# Changing a minibinder against a Pectobacterium YD repeat protein

The target was a YD repeat-containing protein from Pectobacterium, and the sequence used may represent a single domain of it. The site lay across a set of strands and their connecting loops, where aromatic and small hydrophobic side chains were bordered by charged ones.

Target sequence: MSDYAVVAPDGNRWQWWLDADARVIRERDMAGTGTHYSYDEDGHCIAIRESETRHFLYDGRGLLIKETAPDDTLHYRYDAAGRLIRKQVVQPGYRPQVWHYRRDNRNQLRVVDTPTGER

Starting minibinder, 87 residues: SLAEAMEGMGPRERLEFFDKVLRLLLQEVEEAGNEALARMIRPVIFTIRSYIEDPNLSPDDPYLQELYAAIEMVLEQVTRMRERRRQ

The predicted pose of the binder on its target:
């Protein structure tokens, strides 16, 4: 198996992996998104499957506060006890989708509001 | 060095040549519907243009050797694609 890469002057990298027949079987783009390619016995590409690399950011308590991927960004907020109270999903071409999580006086989750925006 | 032995064409001139060649090949690959190869060619062209426009371009940049290897691989894959289409 061979691999090839190009690195632009700004540091962005694209990488490809090839099988023994020099066909591209895997790719990783500048955002870290992986793509897999499948071929039939005649060498025709019969499938392209994308995967994504997600990045995670944590606050000083170790709680996840942000996820970033090529097609969406997620934000999380917590109360002082470290319990989730808000989740937001931002996607190009759509209004932000927001979930609100509420706790009753016994600290049990009672209400999950549905997303408020969608296009 | 090998880059110095080939100085009849500077690195920027060489990249300009490959930029023109690969853009023509990309059109052919797109018309053939070979999306896997097209997805490879586009970042290679982008990278070529980025180096052409980089005022600090050095013939000794090790990433240029990687870029040339990727260009050679693209040329080989287009040749293989053409052979399959003739059958």
């Amino acid at each position: 198996m061979s691999d090839y890469a190009v690195v632009a002057p700004d540091g962005n990298r694209w990488q490809w992996w090839l099988d023994a027949d020099a066909r591209v079987i895997r790719e990783r783009d500048m955002a870290g998104t992986g793509t897999h390619y499948s071929y039939d016995e005649d060498g025709h590409c019969i499938a392209i499957r994308e995967s994504e690399t997600r990045h995670f950011l944590y606050d000083g308590r170790g709680l996840l506060i942000k996820e970033t991927a090529p097609d969406d960004t997620l934000h999380y907020r917590y109360d002082a006890a470290g319990r989730l109270i808000r989740k937001q999903v931002v996607q190009p071409g759509y209004r932000p989708q927001v979930w609100h999580y509420r706790r009753d006086n016994r600290n049990q989750l009672r209400v999950v509001d549905t997303p408020t925006g969608e296009r | 060095s090998l880059a110095e032995a080939m100085e009849g064409m500077g690195p920027r001139e060489r990249l300009e040549f490959f930029d023109k060649v690969l853009r023509l090949l990309l059109q052919e690959v797109e018309e053939a519907g070979n999306e896997a190869l097209a997805r490879m060619i586009r970042p290679v062209i982008f990278t070529i243009r980025s180096y052409i426009e980089d005022p600090n371009l050095s013939p000794d940049d090790p990433y240029l050797q990687e870029l040339y290897a990727a260009i050679e691989m693209v040329l080989e894959q287009v040749t293989r694609m053409r052979e399959r289409r003739r059958q």

All structures and binding outcomes described here were predicted by computation, and none was measured.

The starting binder met the target mainly through helices 3 and 4. Helix 3 ran from target Tyr37, across Trp16 and Trp14, to Pro9. Helix 4 lay against target Tyr4, Val6 and Val7 and reached the loop at Ala22. Each step below changed the best design so far, called the parent, and was compared with it.

## Step 1: P43V and Y51M

The binder was modified through P43V and Y51M, and its predicted affinity fell. In helix 3 of the parent, Pro43 rested on target Trp14 and Trp16, while binder Tyr51 hydrogen-bonded to the backbone of target Val7 and covered Ala8 and Pro9.

The variant could not be placed reliably, so its contacts were unknown. Methionine lacks the tyrosine hydroxyl, and a branched valine may have fitted poorly against the tryptophans, but neither change was tested alone. Both were dropped.

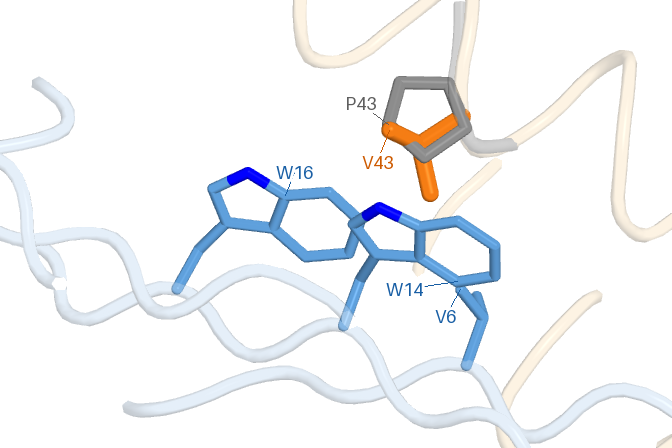
P43V laid onto the parent's pose near target Val6, Trp14 and Trp16, with the old side chain in gray, the new one in orange and target residues in blue. Dashes in these pictures mark polar contacts in a single prediction; the discussion ignores those that don't recur across predictions.

## Step 2: M40N and P43I

The M40N/P43I variant was set against the parent, and its modelled binding was far inferior. Binder Met40, a turn before Pro43 in helix 3, had lain against target Trp16 and Val24. No dependable complex emerged for the variant. A polar asparagine on that hydrophobic patch, or a bulky isoleucine against the tryptophans, could have been responsible. The parent stayed.

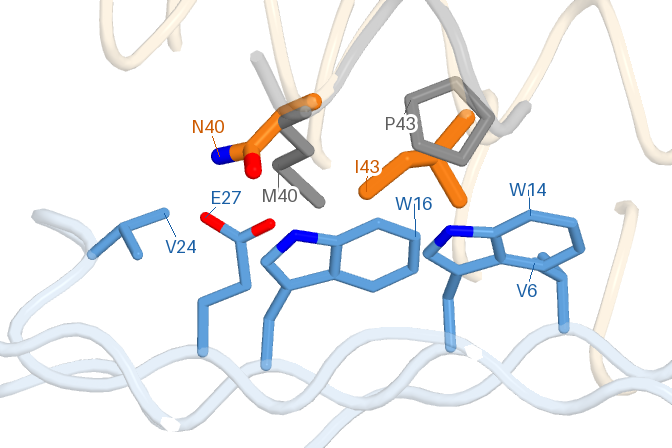
P43I and M40N laid onto the parent's pose, with target Val6, Trp14, Trp16, Val24 and Glu27.

## Step 3: R39A, Y63W and L67M

Applied to the parent, R39A, Y63W and L67M strongly disfavored predicted binding. Binder Arg39 in helix 3 had formed salt bridges with target Glu27 and Glu50 and hydrogen bonds to Thr35 and Tyr37. In helix 4, binder Tyr63 had touched target Val7, and binder Leu67 had touched target Val6.

Alanine can make none of those polar side-chain interactions, which was a plausible cost. With no trustworthy pose, however, the larger ring and the more flexible methionine also remained suspects. Nothing was kept.

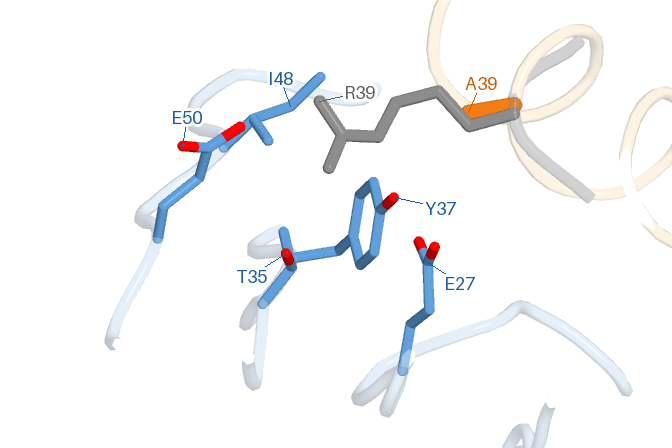
R39A laid onto the parent's pose, with target Glu27, Thr35, Tyr37, Ile48 and Glu50.

## Step 4: Y63F, L67M and A70I

The variant with Y63F, L67M and A70I gave a large loss in predicted affinity. All three positions sat in helix 4, facing the target strand from Tyr4 to Val7, where binder Ala70 had only grazed target Tyr4 and Val6. The variant's placement was uncertain. Isoleucine may have needed more room than the helix left there, though the other changes could have contributed. The parent was retained.

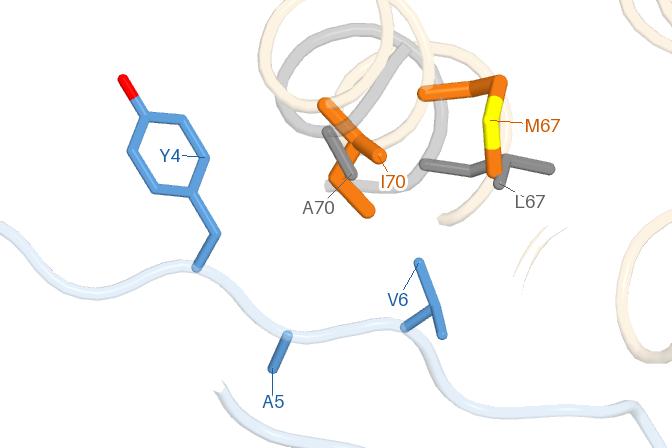
A70I and L67M laid onto the parent's pose, with target Tyr4, Ala5 and Val6.

## Step 5: A70N

With the binder modified through A70N alone, predicted affinity fell sharply. Again there was no reliable pose. Although binder Ala70 made little contact, it was evidently sensitive to replacement. A likely reading was that its small size let helix 4 sit close to target Tyr4 and Val6, where a larger, polar amide would be hard to bury. Alanine stayed.

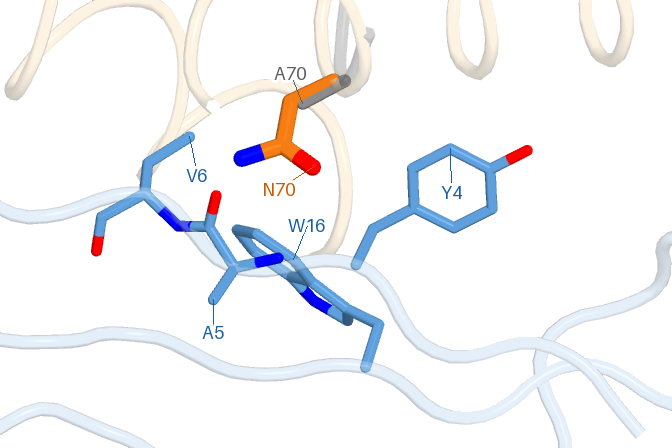
A70N laid onto the parent's pose, with target Tyr4, Ala5, Val6 and Trp16.

## Step 6: Y63D

Set against the parent, the Y63D variant was about the same in computed binding. Binder Asp63 lay against target Val7 as the tyrosine had, which suggested that this contact did not require an aromatic ring. The change was not carried forward.

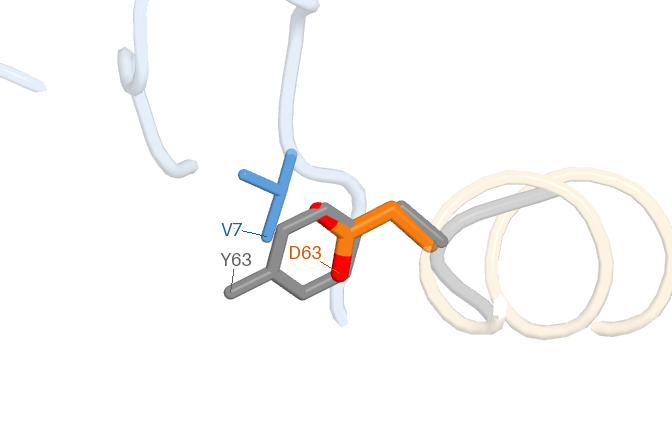
Y63D beside target Val7, with the parent laid onto the new pose.

## Step 7: M40A and Y63L

Applied together, M40A and Y63L disfavored modelled binding. The variant found no well-defined position on the target. Alanine would be too short to reproduce the reach of binder Met40 to target Trp16 and Val24. Since binder position 63 had tolerated aspartate, the lost methionine seemed the likelier cause, although this was not isolated. Both changes were discarded.

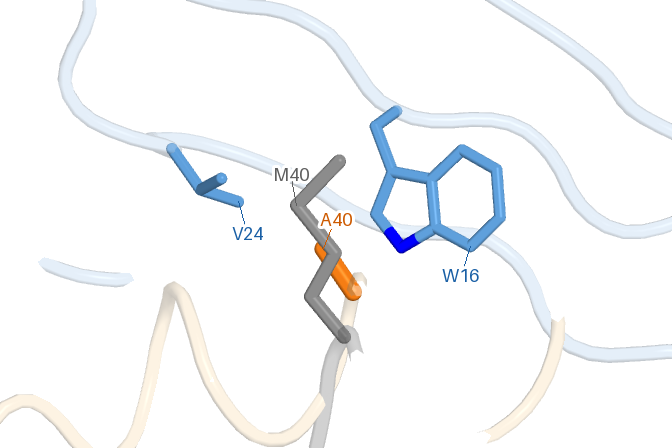
M40A with target Trp16 and Val24.

## Step 8: S50D and E66K

The S50D/E66K variant showed a large predicted affinity loss. Binder Ser50 in helix 3 had sat against target Pro9, and binder Glu66 in helix 4 had just brushed target Ala5 and Val7. No credible pose was available to explain the result. The new aspartate might have been repelled by nearby target Asp10, but the charge reversal at binder position 66 could also have mattered. The starting design remained the parent.

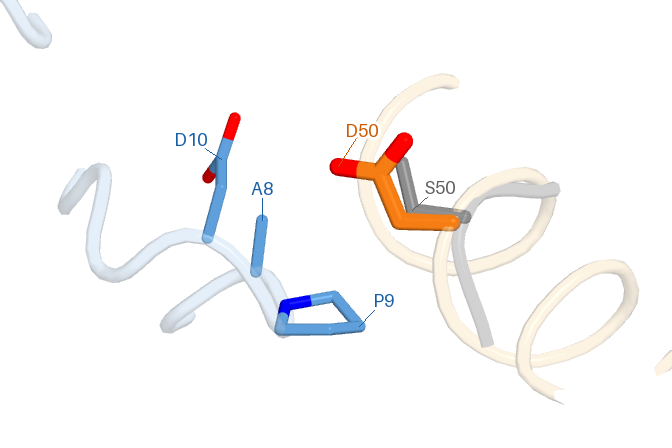
S50D laid onto the parent's pose, with target Ala8, Pro9 and Asp10.

## Step 9: A36V

The binder was modified through A36V, and its predicted affinity rose. In helix 3, Ala36 had touched only target Tyr37, whereas valine also reached Cys45. The added methyl groups probably filled hydrophobic space that alanine left open. Elsewhere, binder Glu66 gained a salt bridge with target Arg13, and binder Phe46 lost contact with target Trp14. This variant became the parent.

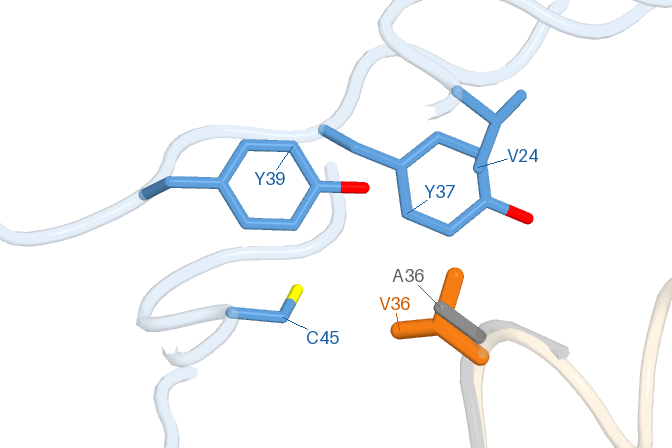
A36V with target Val24, Tyr37, Tyr39 and Cys45, the earlier binder laid onto the new pose.

## Step 10: Y51K and Y63F

The Y51K/Y63F variant was compared with the new parent, and its predicted binding was inferior. Binder Tyr51 had covered target Val7, Ala8 and Pro9 and hydrogen-bonded to the Val7 backbone. Lysine kept only a glancing contact with Val7, while binder Phe63 preserved its predecessor's packing there.

Binder Asp54 also left target Pro9, and binder Arg80 gained a hydrogen bond to the backbone of target Asp21. The contacts pointed to the loss of binder Tyr51 as the probable cost. Neither change was kept.

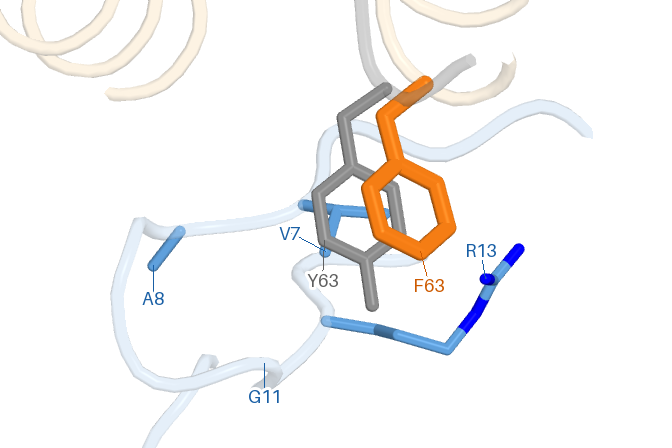
Y63F with target Val7, Ala8, Gly11 and Arg13.

## Step 11: M73A

Applied to the parent, M73A disfavored computed binding. Alanine at this helix 4 position still touched target Tyr4, as methionine had, but binder Met40 lost its contact with target Val24. The smaller side chain may have altered how this parent sat, though the contacts explained the result only in part. Met73 stayed in the parent.

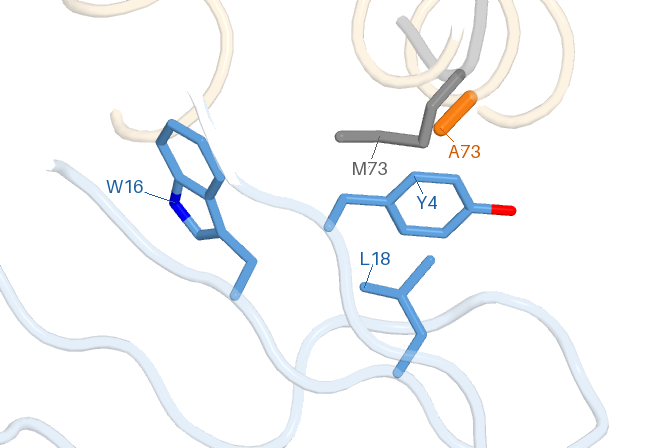
M73A with target Tyr4, Trp16 and Leu18.

## Step 12: V36P, T47V and Y63N

The variant with V36P, T47V and Y63N gave a gain in predicted affinity. Binder Pro36 kept target Tyr37 and Cys45 and added Tyr39. Further along helix 3, Thr47 had touched only target Val6, while valine also reached Ala8 and Trp14. Exchanging a hydroxyl for a methyl plausibly suited that nonpolar surface. Binder Asn63 remained on target Val7.

Binder Phe46 regained target Trp14, and binder Met73 regained target Leu18. Binder Gln77 traded its hydrogen bond to the target Ala22 backbone for packing on that residue. Binder Met40 lost target Val24, and binder Glu66 lost its salt bridge. All three changes passed into the parent, their individual shares unresolved.

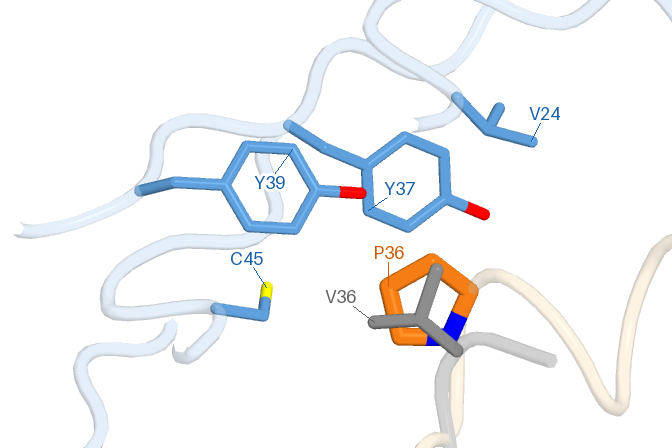
V36P with target Val24, Tyr37, Tyr39 and Cys45.

## Step 13: P36A

When the binder was modified through P36A, its expected affinity fell. Alanine retained target Tyr37 but lost Tyr39 and Cys45. New packing of binder Arg39 on target Tyr37, and of binder Met40 on target Val24, evidently did not compensate. As in step 9, the position seemed to favor more nonpolar bulk than a single methyl. Proline was retained.

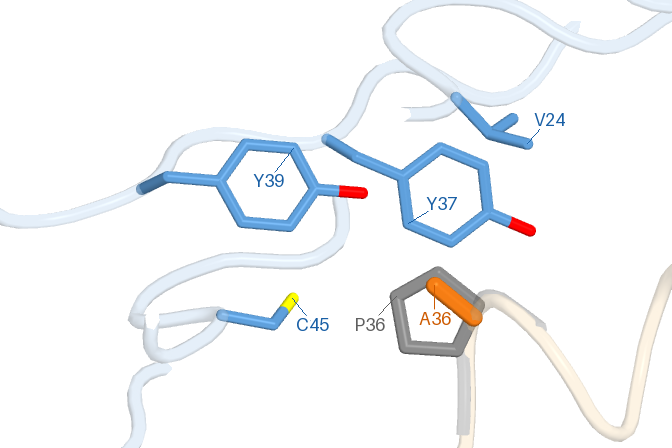
P36A with target Val24, Tyr37, Tyr39 and Cys45.

## Step 14: P43A and R80L

Set against the parent, the P43A/R80L variant was inferior in modelled binding. Binder Ala43 kept both target tryptophans, Trp14 and Trp16. In helix 4, Arg80 had lain along target Asp21 and Ala22, but leucine scarcely reached Ala22. A long, positive side chain probably suited this acidic loop better. Binder Tyr51 gained packing on target Val7, but the pair was dropped.

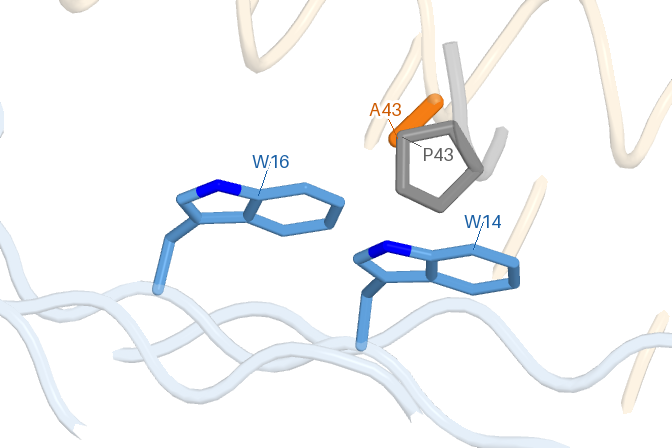
P43A with target Trp14 and Trp16.

## Step 15: P43A and M73A

Applied to the parent, P43A and M73A favored predicted binding. Binder Ala43 again held target Trp14 and Trp16, while binder Ala73 kept target Tyr4 and gave up Leu18. Binder Pro36 gained target Val24, and binder Arg39 lost its salt bridge with target Glu50.

These contacts did not clearly explain the gain. M73A alone had been unfavorable in an earlier parent, and P43A had been part of an unfavorable pair. Trimming both helices may have let them settle together, or the step 12 changes may have altered what binder position 73 needed. Both alanines were carried forward.

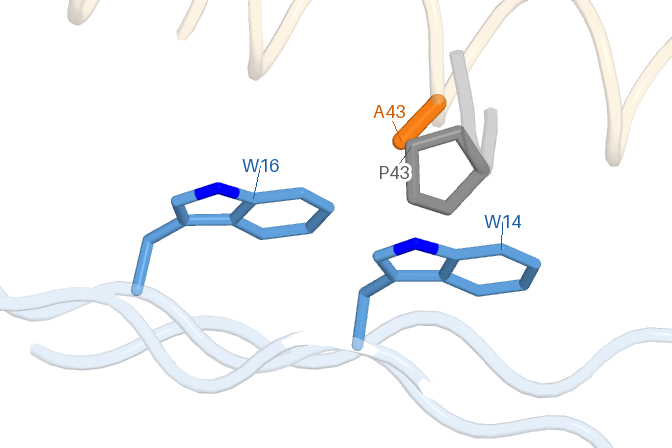
P43A against target Trp14 and Trp16.

## Step 16: G33Y, M40W and Q77H

The variant with G33Y, M40W and Q77H showed a predicted affinity loss. Binder Gly33, in a loop, had made no steady contact, whereas tyrosine reached target Leu63 and Leu64. Binder Trp40 kept target Trp16 and added Tyr4, Leu18 and Val24. Binder His77 kept target Leu18 and Ala22 and added a hydrogen bond to the Ala22 backbone.

Other contacts appeared too, including the salt bridge from binder Arg39 to target Glu50, but binder Val44 lost target Trp16. The broader interface did not account for the outcome. Crowding by tryptophan or strain from replacing a loop glycine were possibilities. The parent stayed.

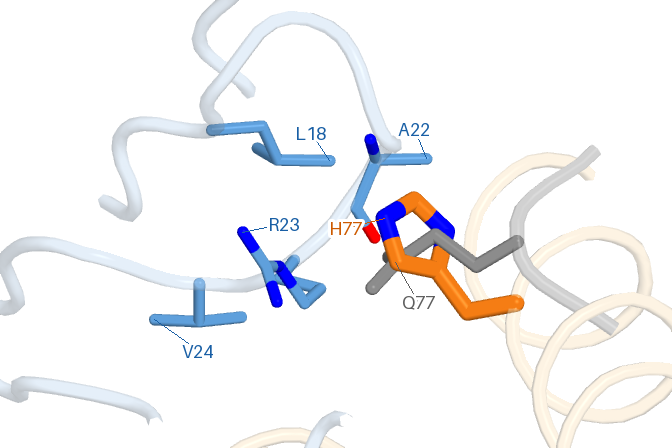
Q77H with target Leu18, Ala22, Arg23 and Val24.

## Step 17: M40I, D54V and Q77I

The binder was modified through M40I, D54V and Q77I, and its computed affinity fell. Binder Ile40 kept target Trp16 and added Val24, the binder's loop residue Val54 stayed on target Pro9, and binder Ile77 kept target Leu18 but lost Ala22.

The pose shifted. Binder Arg39 lost its hydrogen bond to target Tyr37 and leaned on Trp14, binder Ala43 left target Trp16, and binder Phe46 moved from target Trp14 to Met30. The branched side chains may together have unseated helix 3. None was kept.

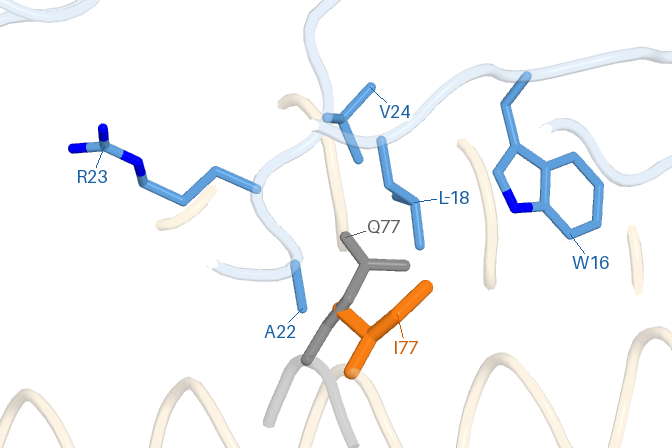
Q77I with target Trp16, Leu18, Ala22, Arg23 and Val24.

## Step 18: R39K, D54S and R84K

Compared with the parent, the R39K/D54S/R84K variant was predicted to bind less well. Binder Lys39 preserved the salt bridge with target Glu27 and avoided the like charge of Arg49, but lost the hydrogen bond to Tyr37. Binder Ser54 hardly reached target Pro9, on which aspartate had rested.

In helix 4, binder Arg84 had hydrogen-bonded to the target Asp21 backbone and lain against Arg23. Lysine kept only the unfavorable nearness to that positive charge. Binder Arg80 gained target Asp21, while binder Pro36 lost target Val24. Charge alone apparently did not replace arginine's broad hydrogen-bonding group, though D54S could have shared the blame. The parent was retained.

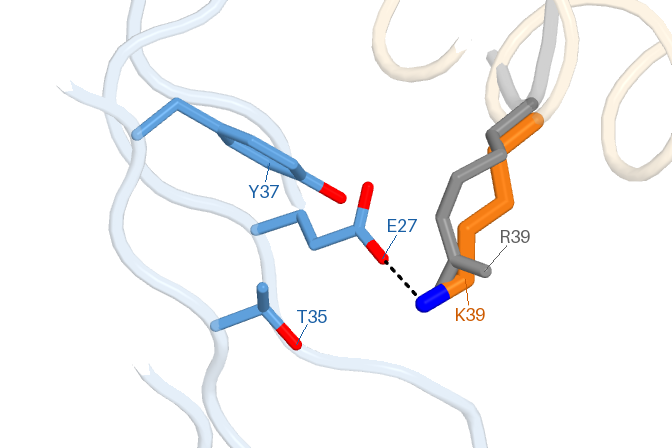
R39K with target Glu27, Thr35 and Tyr37.

## The resulting design

The best design was the one from step 15, carrying A36P, P43A, T47V, Y63N and M73A relative to the start. Its predicted binding was far better than the starting design's, and its interface was modelled with confidence.

Final sequence: SLAEAMEGMGPRERLEFFDKVLRLLLQEVEEAGNEPLARMIRAVIFVIRSYIEDPNLSPDDPNLQELYAAIEAVLEQVTRMRERRRQ

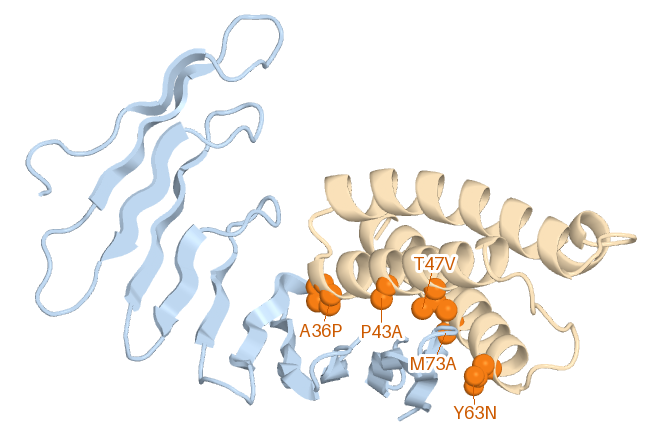
The whole final complex, with the target in pale blue, the binder in pale orange and side chains that differ from the start as orange spheres.

## What this target wants from a binder

The predictions favored a compact, largely nonpolar face on binder helix 3. The clearest evidence was at position 36, where valine and proline each outperformed alanine against target Tyr37 and Cys45. In the best design, binder Met40, Ala43, Val44, Phe46 and Val47 covered target Trp14 and Trp16. They were flanked by binder Arg39, bonded to target Glu27 and Tyr37, and binder Tyr51, bonded to the target Val7 backbone. Binder Ser50 and Asp54 rested on target Pro9.

On binder helix 4, the predictions favored keeping alanine at 70, with Leu67 on target Val6 and the long polar Gln77, Arg80 and Arg84 along the target loop from Asp21 to Arg23. Binder position 63 accepted small polar residues, while alanine at 73 was favored only alongside Ala43 in a later parent.

The predictions argued against asparagine at binder position 70. From combined changes, and so less firmly, they also argued against isoleucine at 70, branched residues at 43, aspartate at 50, and replacing binder Arg39, Met40 or Tyr51. Added contacts did not by themselves raise predicted affinity, and close fit over the target's aromatic surface appeared to matter more than bulk.